Mutating a minibinder against a flavodoxin-like protein

The target was a flavodoxin-like domain-containing protein from Thermoplasmata, and the sequence used may be one domain of it. Its binding site consisted mostly of loops, which offered hydrophobic side chains and exposed backbone, along with several positively charged residues on nearby helices. The starting minibinder, 94 residues long, met this surface with two helices.

Target sequence: MKVCIVYDSKYGNGKKCVEYLQHIIAAKKYDVEIFSVHETKPSSLPKADYYIFSSPTHIGSPTRKMKKFLRNLSVTKANYALMTTCIDFKTKALQKMEKILQNKGMIKASDGIKIKVNGMKGSLEESYKQKLEEFADKMFSTYPKDA

Starting binder: NNADRSELNPVGLELYERFQREGRGIYDYFRRQARKHGDAAYYLREMERELREAKRFALAEFREEEGENYEESQEALLAALIDRDIARAIRRFQ

Predicted complex (target, then binder):
């Protein structure tokens, strides 16, 4: 199984989350690559079996860069799951990303996850690693482990 | 400033309320950091930076959500209300 993580992060919390998620996925013996929306064109994403998109929430929305990336995504009919980092847990950022991906014909394979941050530059919630482990376990519960 | 939130259009009001929720979180975090570590002047400056960044995000989202309905007067009103809230947060921090 090949997994492609695409993220935006302005203050480092999102990057910390996706790096830990990469560690978890690699420990499950899956091939995993991380791409920043700032360094990667949507058309340059490799073919993968599963895509994970992560954006911080800024005033109830994913970043503009992530929204533009998703709107220009050339991949379709692939499995995805979503993550956001947020100060305000009432954020609709996941729903906004889902709408864009649904319009692209992508397949929601798992519920998205919200990770709380204590200010834009503040710390991630104490349980963030456990939440990411649970997120990964749900994501791959229906896929056999490859040798 | 004499900005009145009752004059905001629906998109502006929603974004102002989103700003208020995030702003409360930002204020509470930096207040706690100052209490825990001291150096109130440092954490006040960092809080102000984050509140001003949140302002930029709110205004950018306003332009995007309004699209062809964008009105400069409504953006200015939203900015003025946010500036008032930031000034209040700075006063309360001190």
């Amino acid at each position: 199984m090949k997994v492609c993580i695409v993220y935006d992060s302005k203050y480092g919390n999102g990057k910390k989350c996706v790096e830990y998620l990469q560690h978890i996925i690699a420990a499950k013996k899956y091939d995993v690559e991380i791409f920043s929306v700032h360094e990667t064109k949507p058309s340059s994403l490799p073919k993968a079996d599963y895509y994970i998109f992560s954006s911080p929430t800024h005033i109830g929305s994913p970043t503009r860069k992530m929204k533009k990336f998703l709107r220009n995504l050339s991949v379709t009919k692939a499995n995805y799951a979503l993550m956001t980092t947020c100060i305000d847990f009432k954020t609709k950022a996941l729903q906004k990303m889902e709408k864009i991906l649904q319009n692209k014909g992508m397949i929601k394979a798992s519920d998205g996850i919200k990770i709380k941050v204590n200010g834009m530059k503040g710390s991630l919630e104490e349980s963030y690693k456990q939440k990411l482990e649970e997120f990964a376990d749900k994501m791959f519960s229906t896929y056999p482990k490859d040798a | 400033n004499n900005a009145d939130r009752s004059e905001l259009n629906p998109v502006g009001l929603e974004l102002y309320e989103r700003f208020q929720r995030e702003g409360r979180g930002i204020y509470d975090y930096f207040r706690r950091q100052a209490r825990k570590h001291g150096d109130a002047a440092y954490y006040l400056r960092e809080m102000e930076r984050e509140l001003r960044e949140a302002k930029r995000f709110a205004l950018a989202e306003f332009r995007e959500e309004e699209g062809e309905n964008y009105e400069e007067s409504q953006e200015a009103l939203l900015a003025a209300l946010i500036d008032r809230d930031i000034a209040r947060a700075i006063r309360r921090f001190q």

All structures and binding effects described here were predicted by computation, not measured. Each trial made one mutation in the template, meaning the best binder so far, and was judged against it.

Trial 1 changed R to K at position 21, in the binder's first helix. The arginine had formed a salt bridge with target D88 and rested against K90. The variant ranked far worse. Lysine still touched D88 but lost the salt bridge and the K90 contact, suggesting that positive charge alone could not replace arginine's reach and broad, hydrogen-bonding tip.

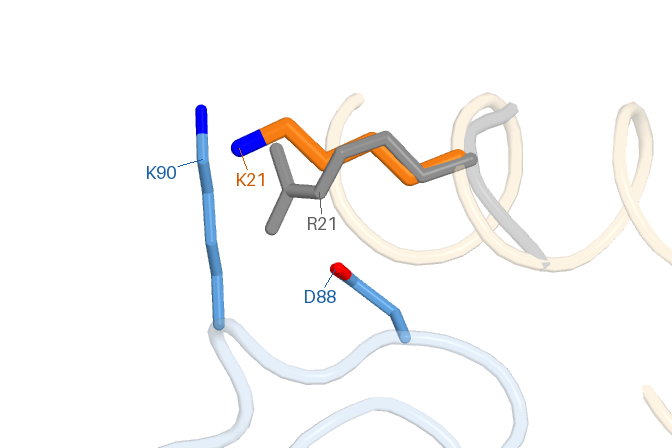
R to K at position 21 near target D88 and K90, with the old side chain gray, the new one orange and target residues blue. Throughout, dashed lines are the polar contacts of just the one model drawn; only those that persist from model to model count as bonds in the text.

Trial 2 changed E to L at position 61, in the second helix, where glutamate had hydrogen-bonded to target S61 and formed salt bridges with K67 and K96. The mutation was predicted to stabilize the complex and entered the template. Leucine lay against target I59 and S61, while binder E46 lost its salt bridge to target K121. Covering the hydrophobic I59 was probably worth more than the ion pairs, which often contribute little when exposed to water.

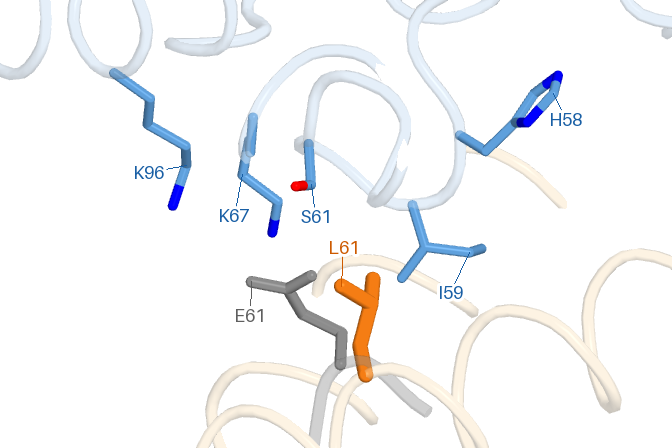
E to L at position 61, with target I59, S61, K67 and K96.

Trial 3 changed F to R at position 57. This second-helix phenylalanine had nestled against target K10, H58, I59 and M120. The variant ranked much worse, and no reliable binding mode emerged. A positive charge was presumably a poor substitute for a ring lying among hydrophobic groups and beside a lysine.

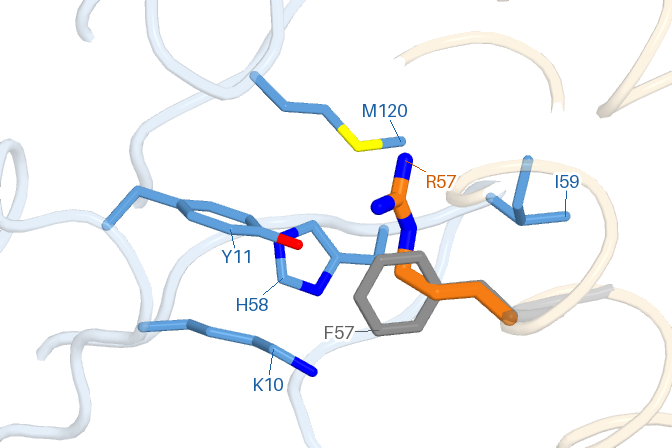
F to R at position 57, overlaid on the template's pose, with target K10, H58, I59 and M120.

Trial 4 changed R to F at position 18, in the first helix. The arginine had touched target I59 and hydrogen-bonded to its backbone, while sitting near the like charge of K96. Predicted affinity decreased sharply. The binder could not be placed with confidence, so the cause was unclear, though a rigid, nonpolar ring may have fitted badly against the loop backbone.

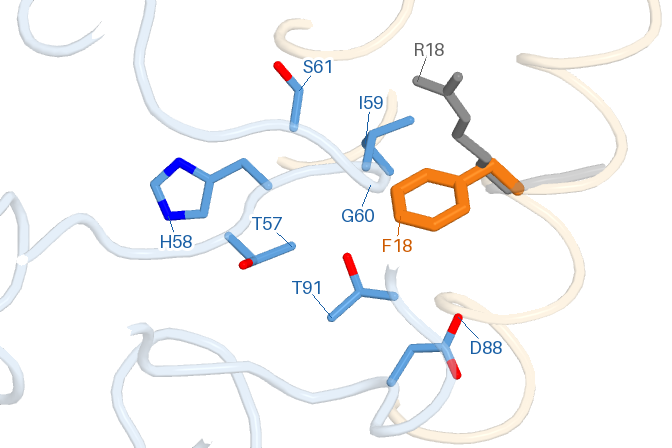
R to F at position 18, overlaid on the template's pose, with target I59, G60 and D88.

Trial 5 changed E to I at position 22, a first-helix residue that had contacted target I59 and hydrogen-bonded to its backbone. The mutation was predicted to destabilize the complex greatly. Isoleucine reached target I59, I87 and D88 but could not make the hydrogen bond, and binder R56 came close to the like-charged target K10. Broader contact apparently did not compensate for leaving a backbone group without its partner.

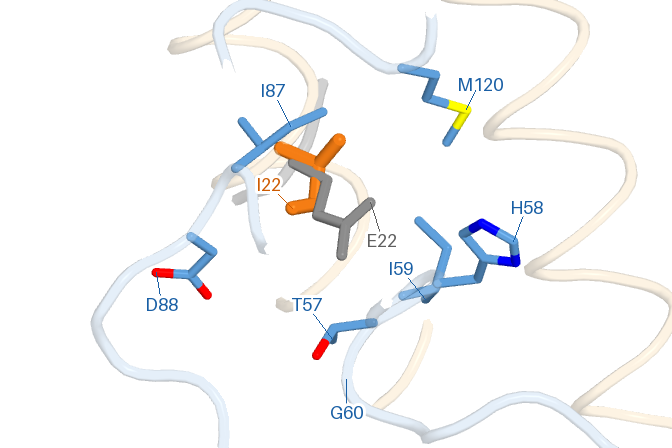
E to I at position 22, with target I59, I87 and D88.

Trial 6 changed E to I at position 50, in the second helix. Glutamate there had lain against target G119 and M120 and hydrogen-bonded to the backbone of M120 and K121. Predicted affinity was essentially unchanged, and the template was kept. Isoleucine touched target Y11, M120 and K121, so here nonpolar contact seemed to offset the lost hydrogen bonds.

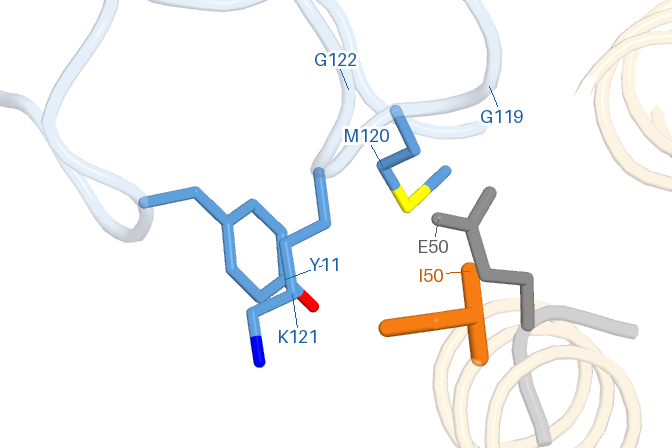
E to I at position 50, with target Y11, M120 and K121.

Trial 7 changed G to M at position 25, where the first helix had only grazed target I87. The variant ranked worse. Methionine reached target G119 and M120, but the binder shifted, separating its I26 from target I87 and its Y29 from target N118. The added side chain probably needed more room than the original arrangement allowed.

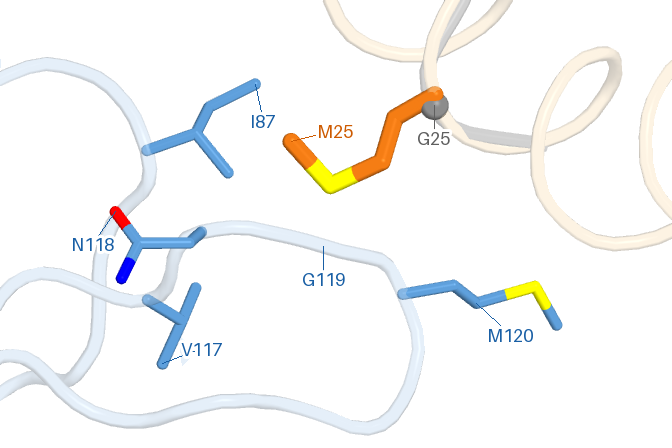
G to M at position 25, with the old binder overlaid on the new pose, near target I87, G119 and M120.

Trial 8 changed E to W at position 50, again replacing the glutamate bonded to the backbone of target M120 and K121. This variant ranked about level with the template, which stayed in place. Tryptophan met target Y11, M120 and K121, as isoleucine had. The position evidently had room for a large ring but gained nothing overall from it.

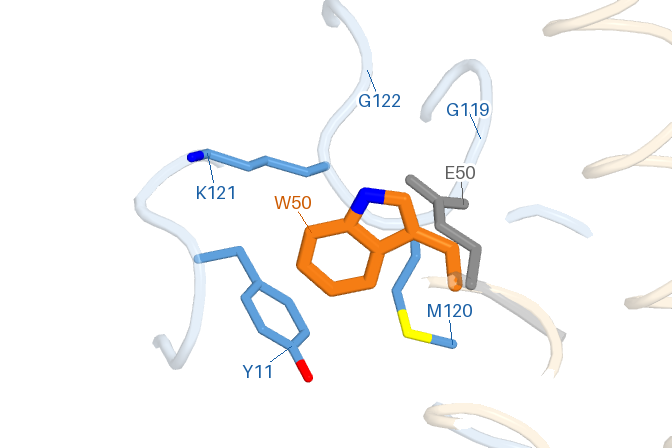
E to W at position 50, with target Y11, M120 and K121.

Trial 9 changed E to K at position 50, reversing the charge beside target G119, M120 and K121. Predicted affinity decreased steeply, and the binder's placement became uncertain. Since uncharged replacements had been tolerated, losing glutamate was unlikely to be the problem. Repulsion from target K121 was a more plausible cause.

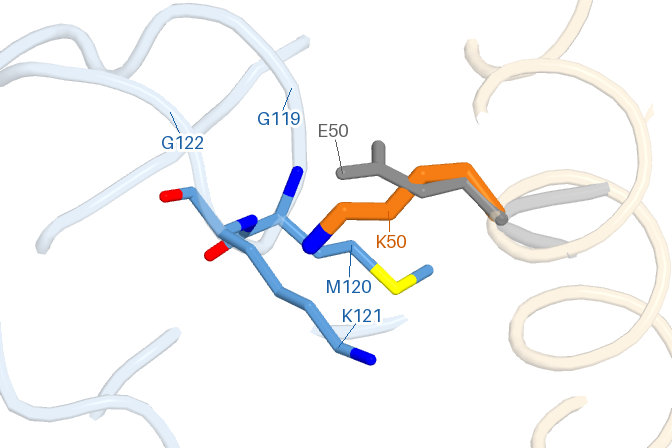
E to K at position 50, overlaid on the template's pose, with target M120 and K121.

Trial 10 changed I to W at position 26, in the first helix, where isoleucine had leaned on target I87. The variant ranked far below the template. Tryptophan kept I87 and added target N118 and G119, but binder E50 lost its hydrogen bond to target K121, and binder F57 parted from target K10 and M120. Bulk on one helix seemed to have loosened the fit of the other.

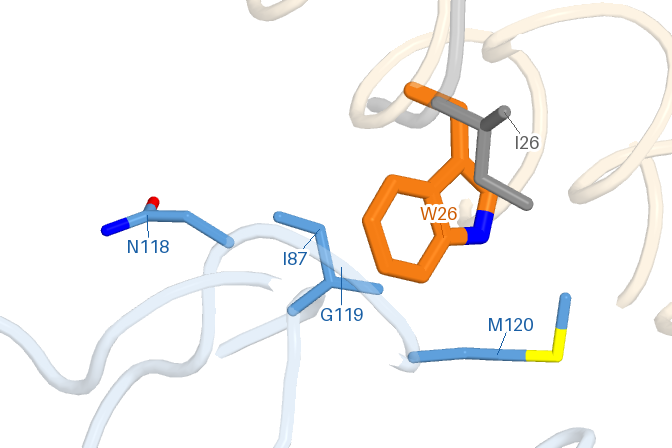
I to W at position 26, with target I87, N118 and G119.

Trial 11 changed R to F at position 32, whose arginine had just brushed target N118. The ranking hardly moved, and the mutation was not retained. Phenylalanine found no lasting contact with the target, as might be expected at the fringe of an interface.

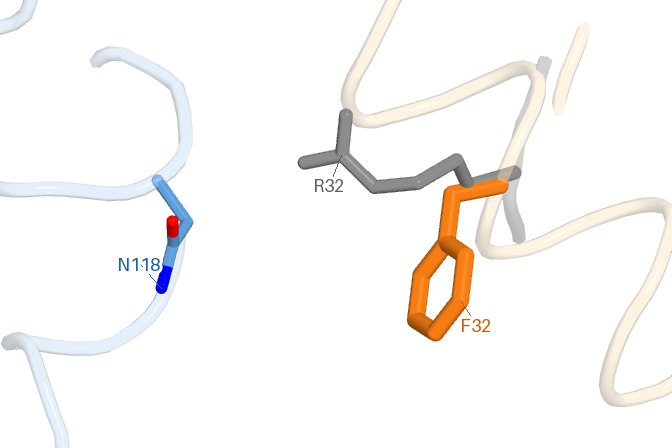
R to F at position 32, near target N118.

Trial 12 changed F to E at position 57, removing the ring that touched target K10, H58, I59 and M120. A large destabilization of the complex was predicted. Glutamate held on to H58 and I59 but lost K10 and M120. Binder E46 and E65 regained salt bridges to target K121 and K96, yet these apparently could not make up for the ring.

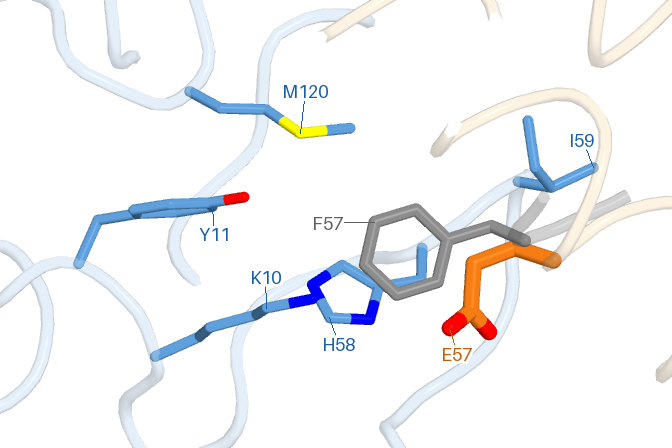
F to E at position 57, with target K10, H58, I59 and M120.

Trial 13 changed R to Q at position 18, replacing the arginine that bonded to the backbone of target I59 and sat near K96. Predicted affinity increased, and Q18 joined L61 in the template. Glutamine lost the hydrogen bond but fitted against target I59 and G60, with no positive charge to repel K96. Phenylalanine had also removed that charge, so glutamine's slimmer, flexible, polar side chain probably mattered too.

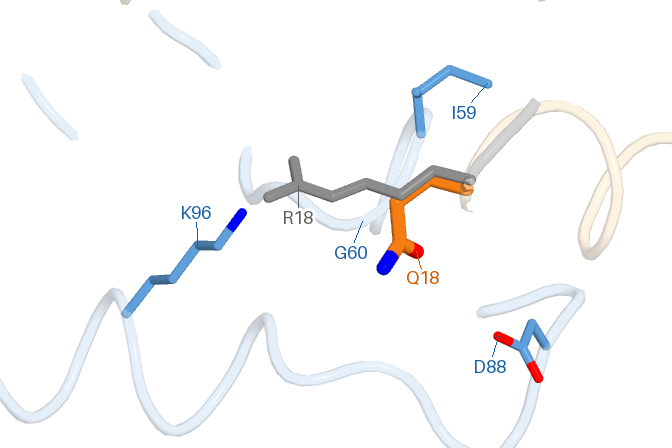
R to Q at position 18, with target I59, G60 and K96.

Trial 14 changed F to G at position 57, deleting the side chain that spanned target K10, H58, I59 and M120. The variant ranked far worse and had no dependable bound structure. Glycine would have left a gap at the interface and may also have weakened the helix.

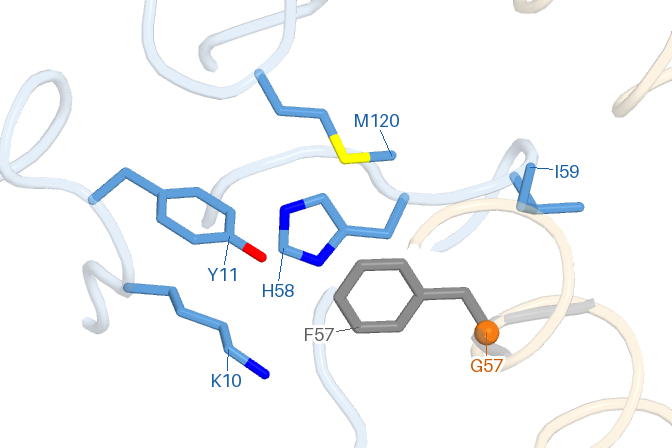
F to G at position 57, overlaid on the template's pose, with target K10, H58, I59 and M120.

Trial 15 changed F to L at position 57, offering the same target residues a smaller hydrophobic group. Predicted affinity decreased greatly. Leucine touched only target H58 and I59, and binder E53 lost its hydrogen bond to target Y11. Hydrophobicity alone seemed insufficient without the breadth of the ring, which had also reached target K10 and M120.

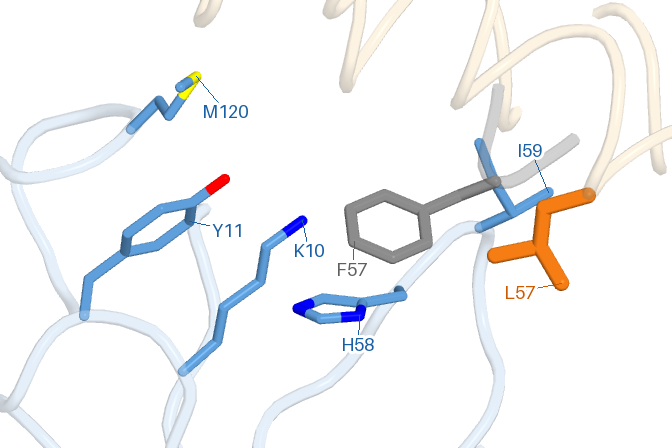
F to L at position 57, with target Y11, H58, I59 and M120.

Trial 16 changed L to Y at position 61, where leucine had rested on target I59 and S61. This was predicted to destabilize the complex severely. Tyrosine kept both contacts and extended to target H58 and R64, but binder F57 lost touch with target I59. The ring may have been too large for the space, although the contacts did not fully explain so great a loss.

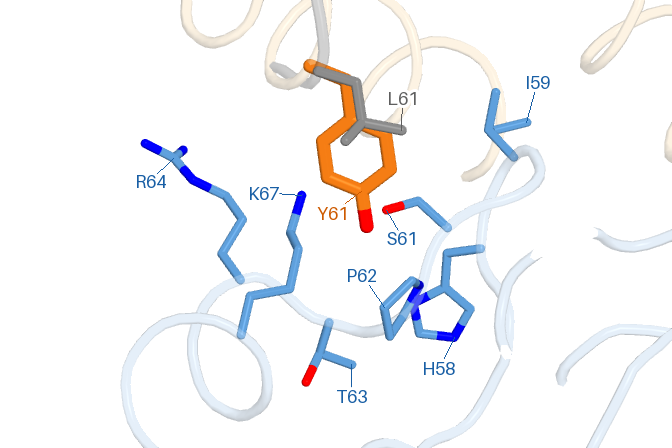
L to Y at position 61, with target H58, I59, S61 and R64.

Trial 17 changed A to L at position 54, in the second helix. Alanine had scarcely reached target I59 and M120. The variant ranked better and became the template. Leucine pressed against both, while binder L15 gained contact with target I59 and binder I26 with target M120. It probably filled a hydrophobic gap. Binder F57 lost its I59 contact here too, so that loss was not necessarily costly.

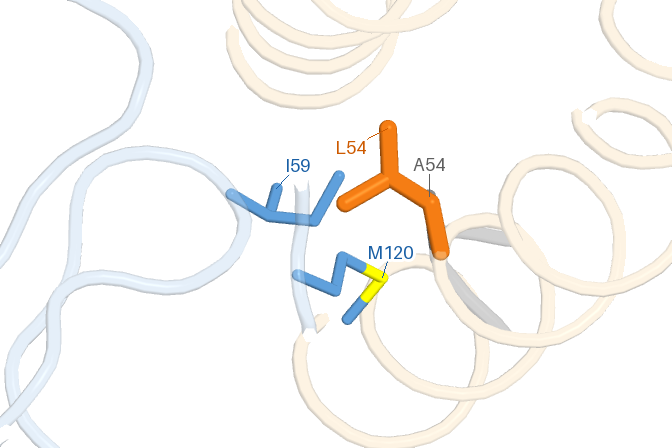
A to L at position 54, with target I59 and M120.

Trial 18 changed L to V at position 54, shortening the side chain between target I59 and M120. The variant ranked much worse, so leucine stayed. Valine still touched both, but binder E22 no longer lay against target I59, nor binder I26 against target M120. Its shorter shape likely filled the space less well, and its branch close to the backbone is less suited to a helix.

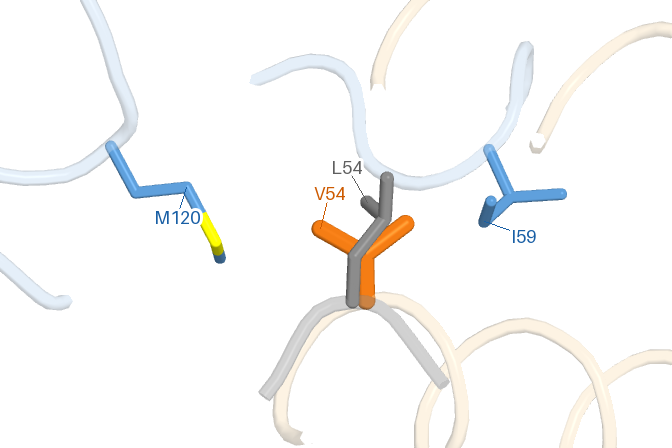
L to V at position 54, with target I59 and M120.

The best design was therefore that of trial 17, carrying E to L at position 61, R to Q at position 18 and A to L at position 54. It ranked far better than the starting binder, and its interface was predicted with confidence.

Final binder: NNADRSELNPVGLELYEQFQREGRGIYDYFRRQARKHGDAAYYLREMERELRELKRFALALFREEEGENYEESQEALLAALIDRDIARAIRRFQ

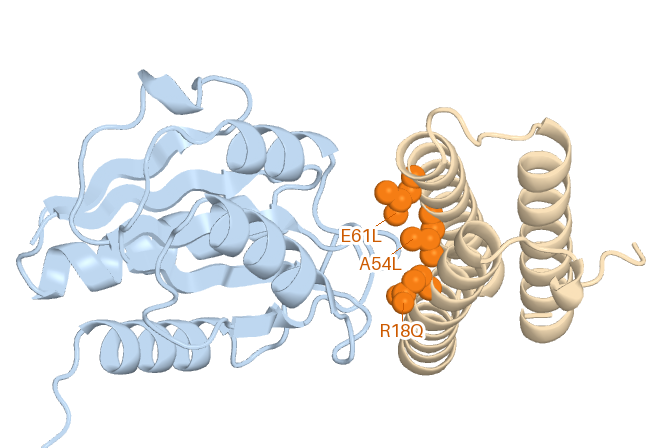
The final complex, with the target pale blue, the binder pale orange and the side chains that differ from the start as orange spheres.

The predictions favored a binder that covered target I59 and M120 with well-fitted hydrophobic side chains: leucine at 54 and 61, phenylalanine at 57 and isoleucine at 26. Around these, they favored arginine at 21 to pair with target D88, glutamate at 22 to bond to the backbone of target I59 and G60, and neutral, polar glutamine at 18. Binder position 50 accepted acidic or hydrophobic residues, and the one mutation at 32 made little difference.

The predictions argued against positive charge at binder positions 18, 50 and 57, near the target's lysines, against extra bulk at 25 and 26, and against rings at 18 and 61. They also disfavored shortening L54 and every tested replacement of F57. Additional contacts were no guarantee of a higher rank, and the mutations that helped appeared to improve fit or relieve repulsion while largely preserving the surrounding interface.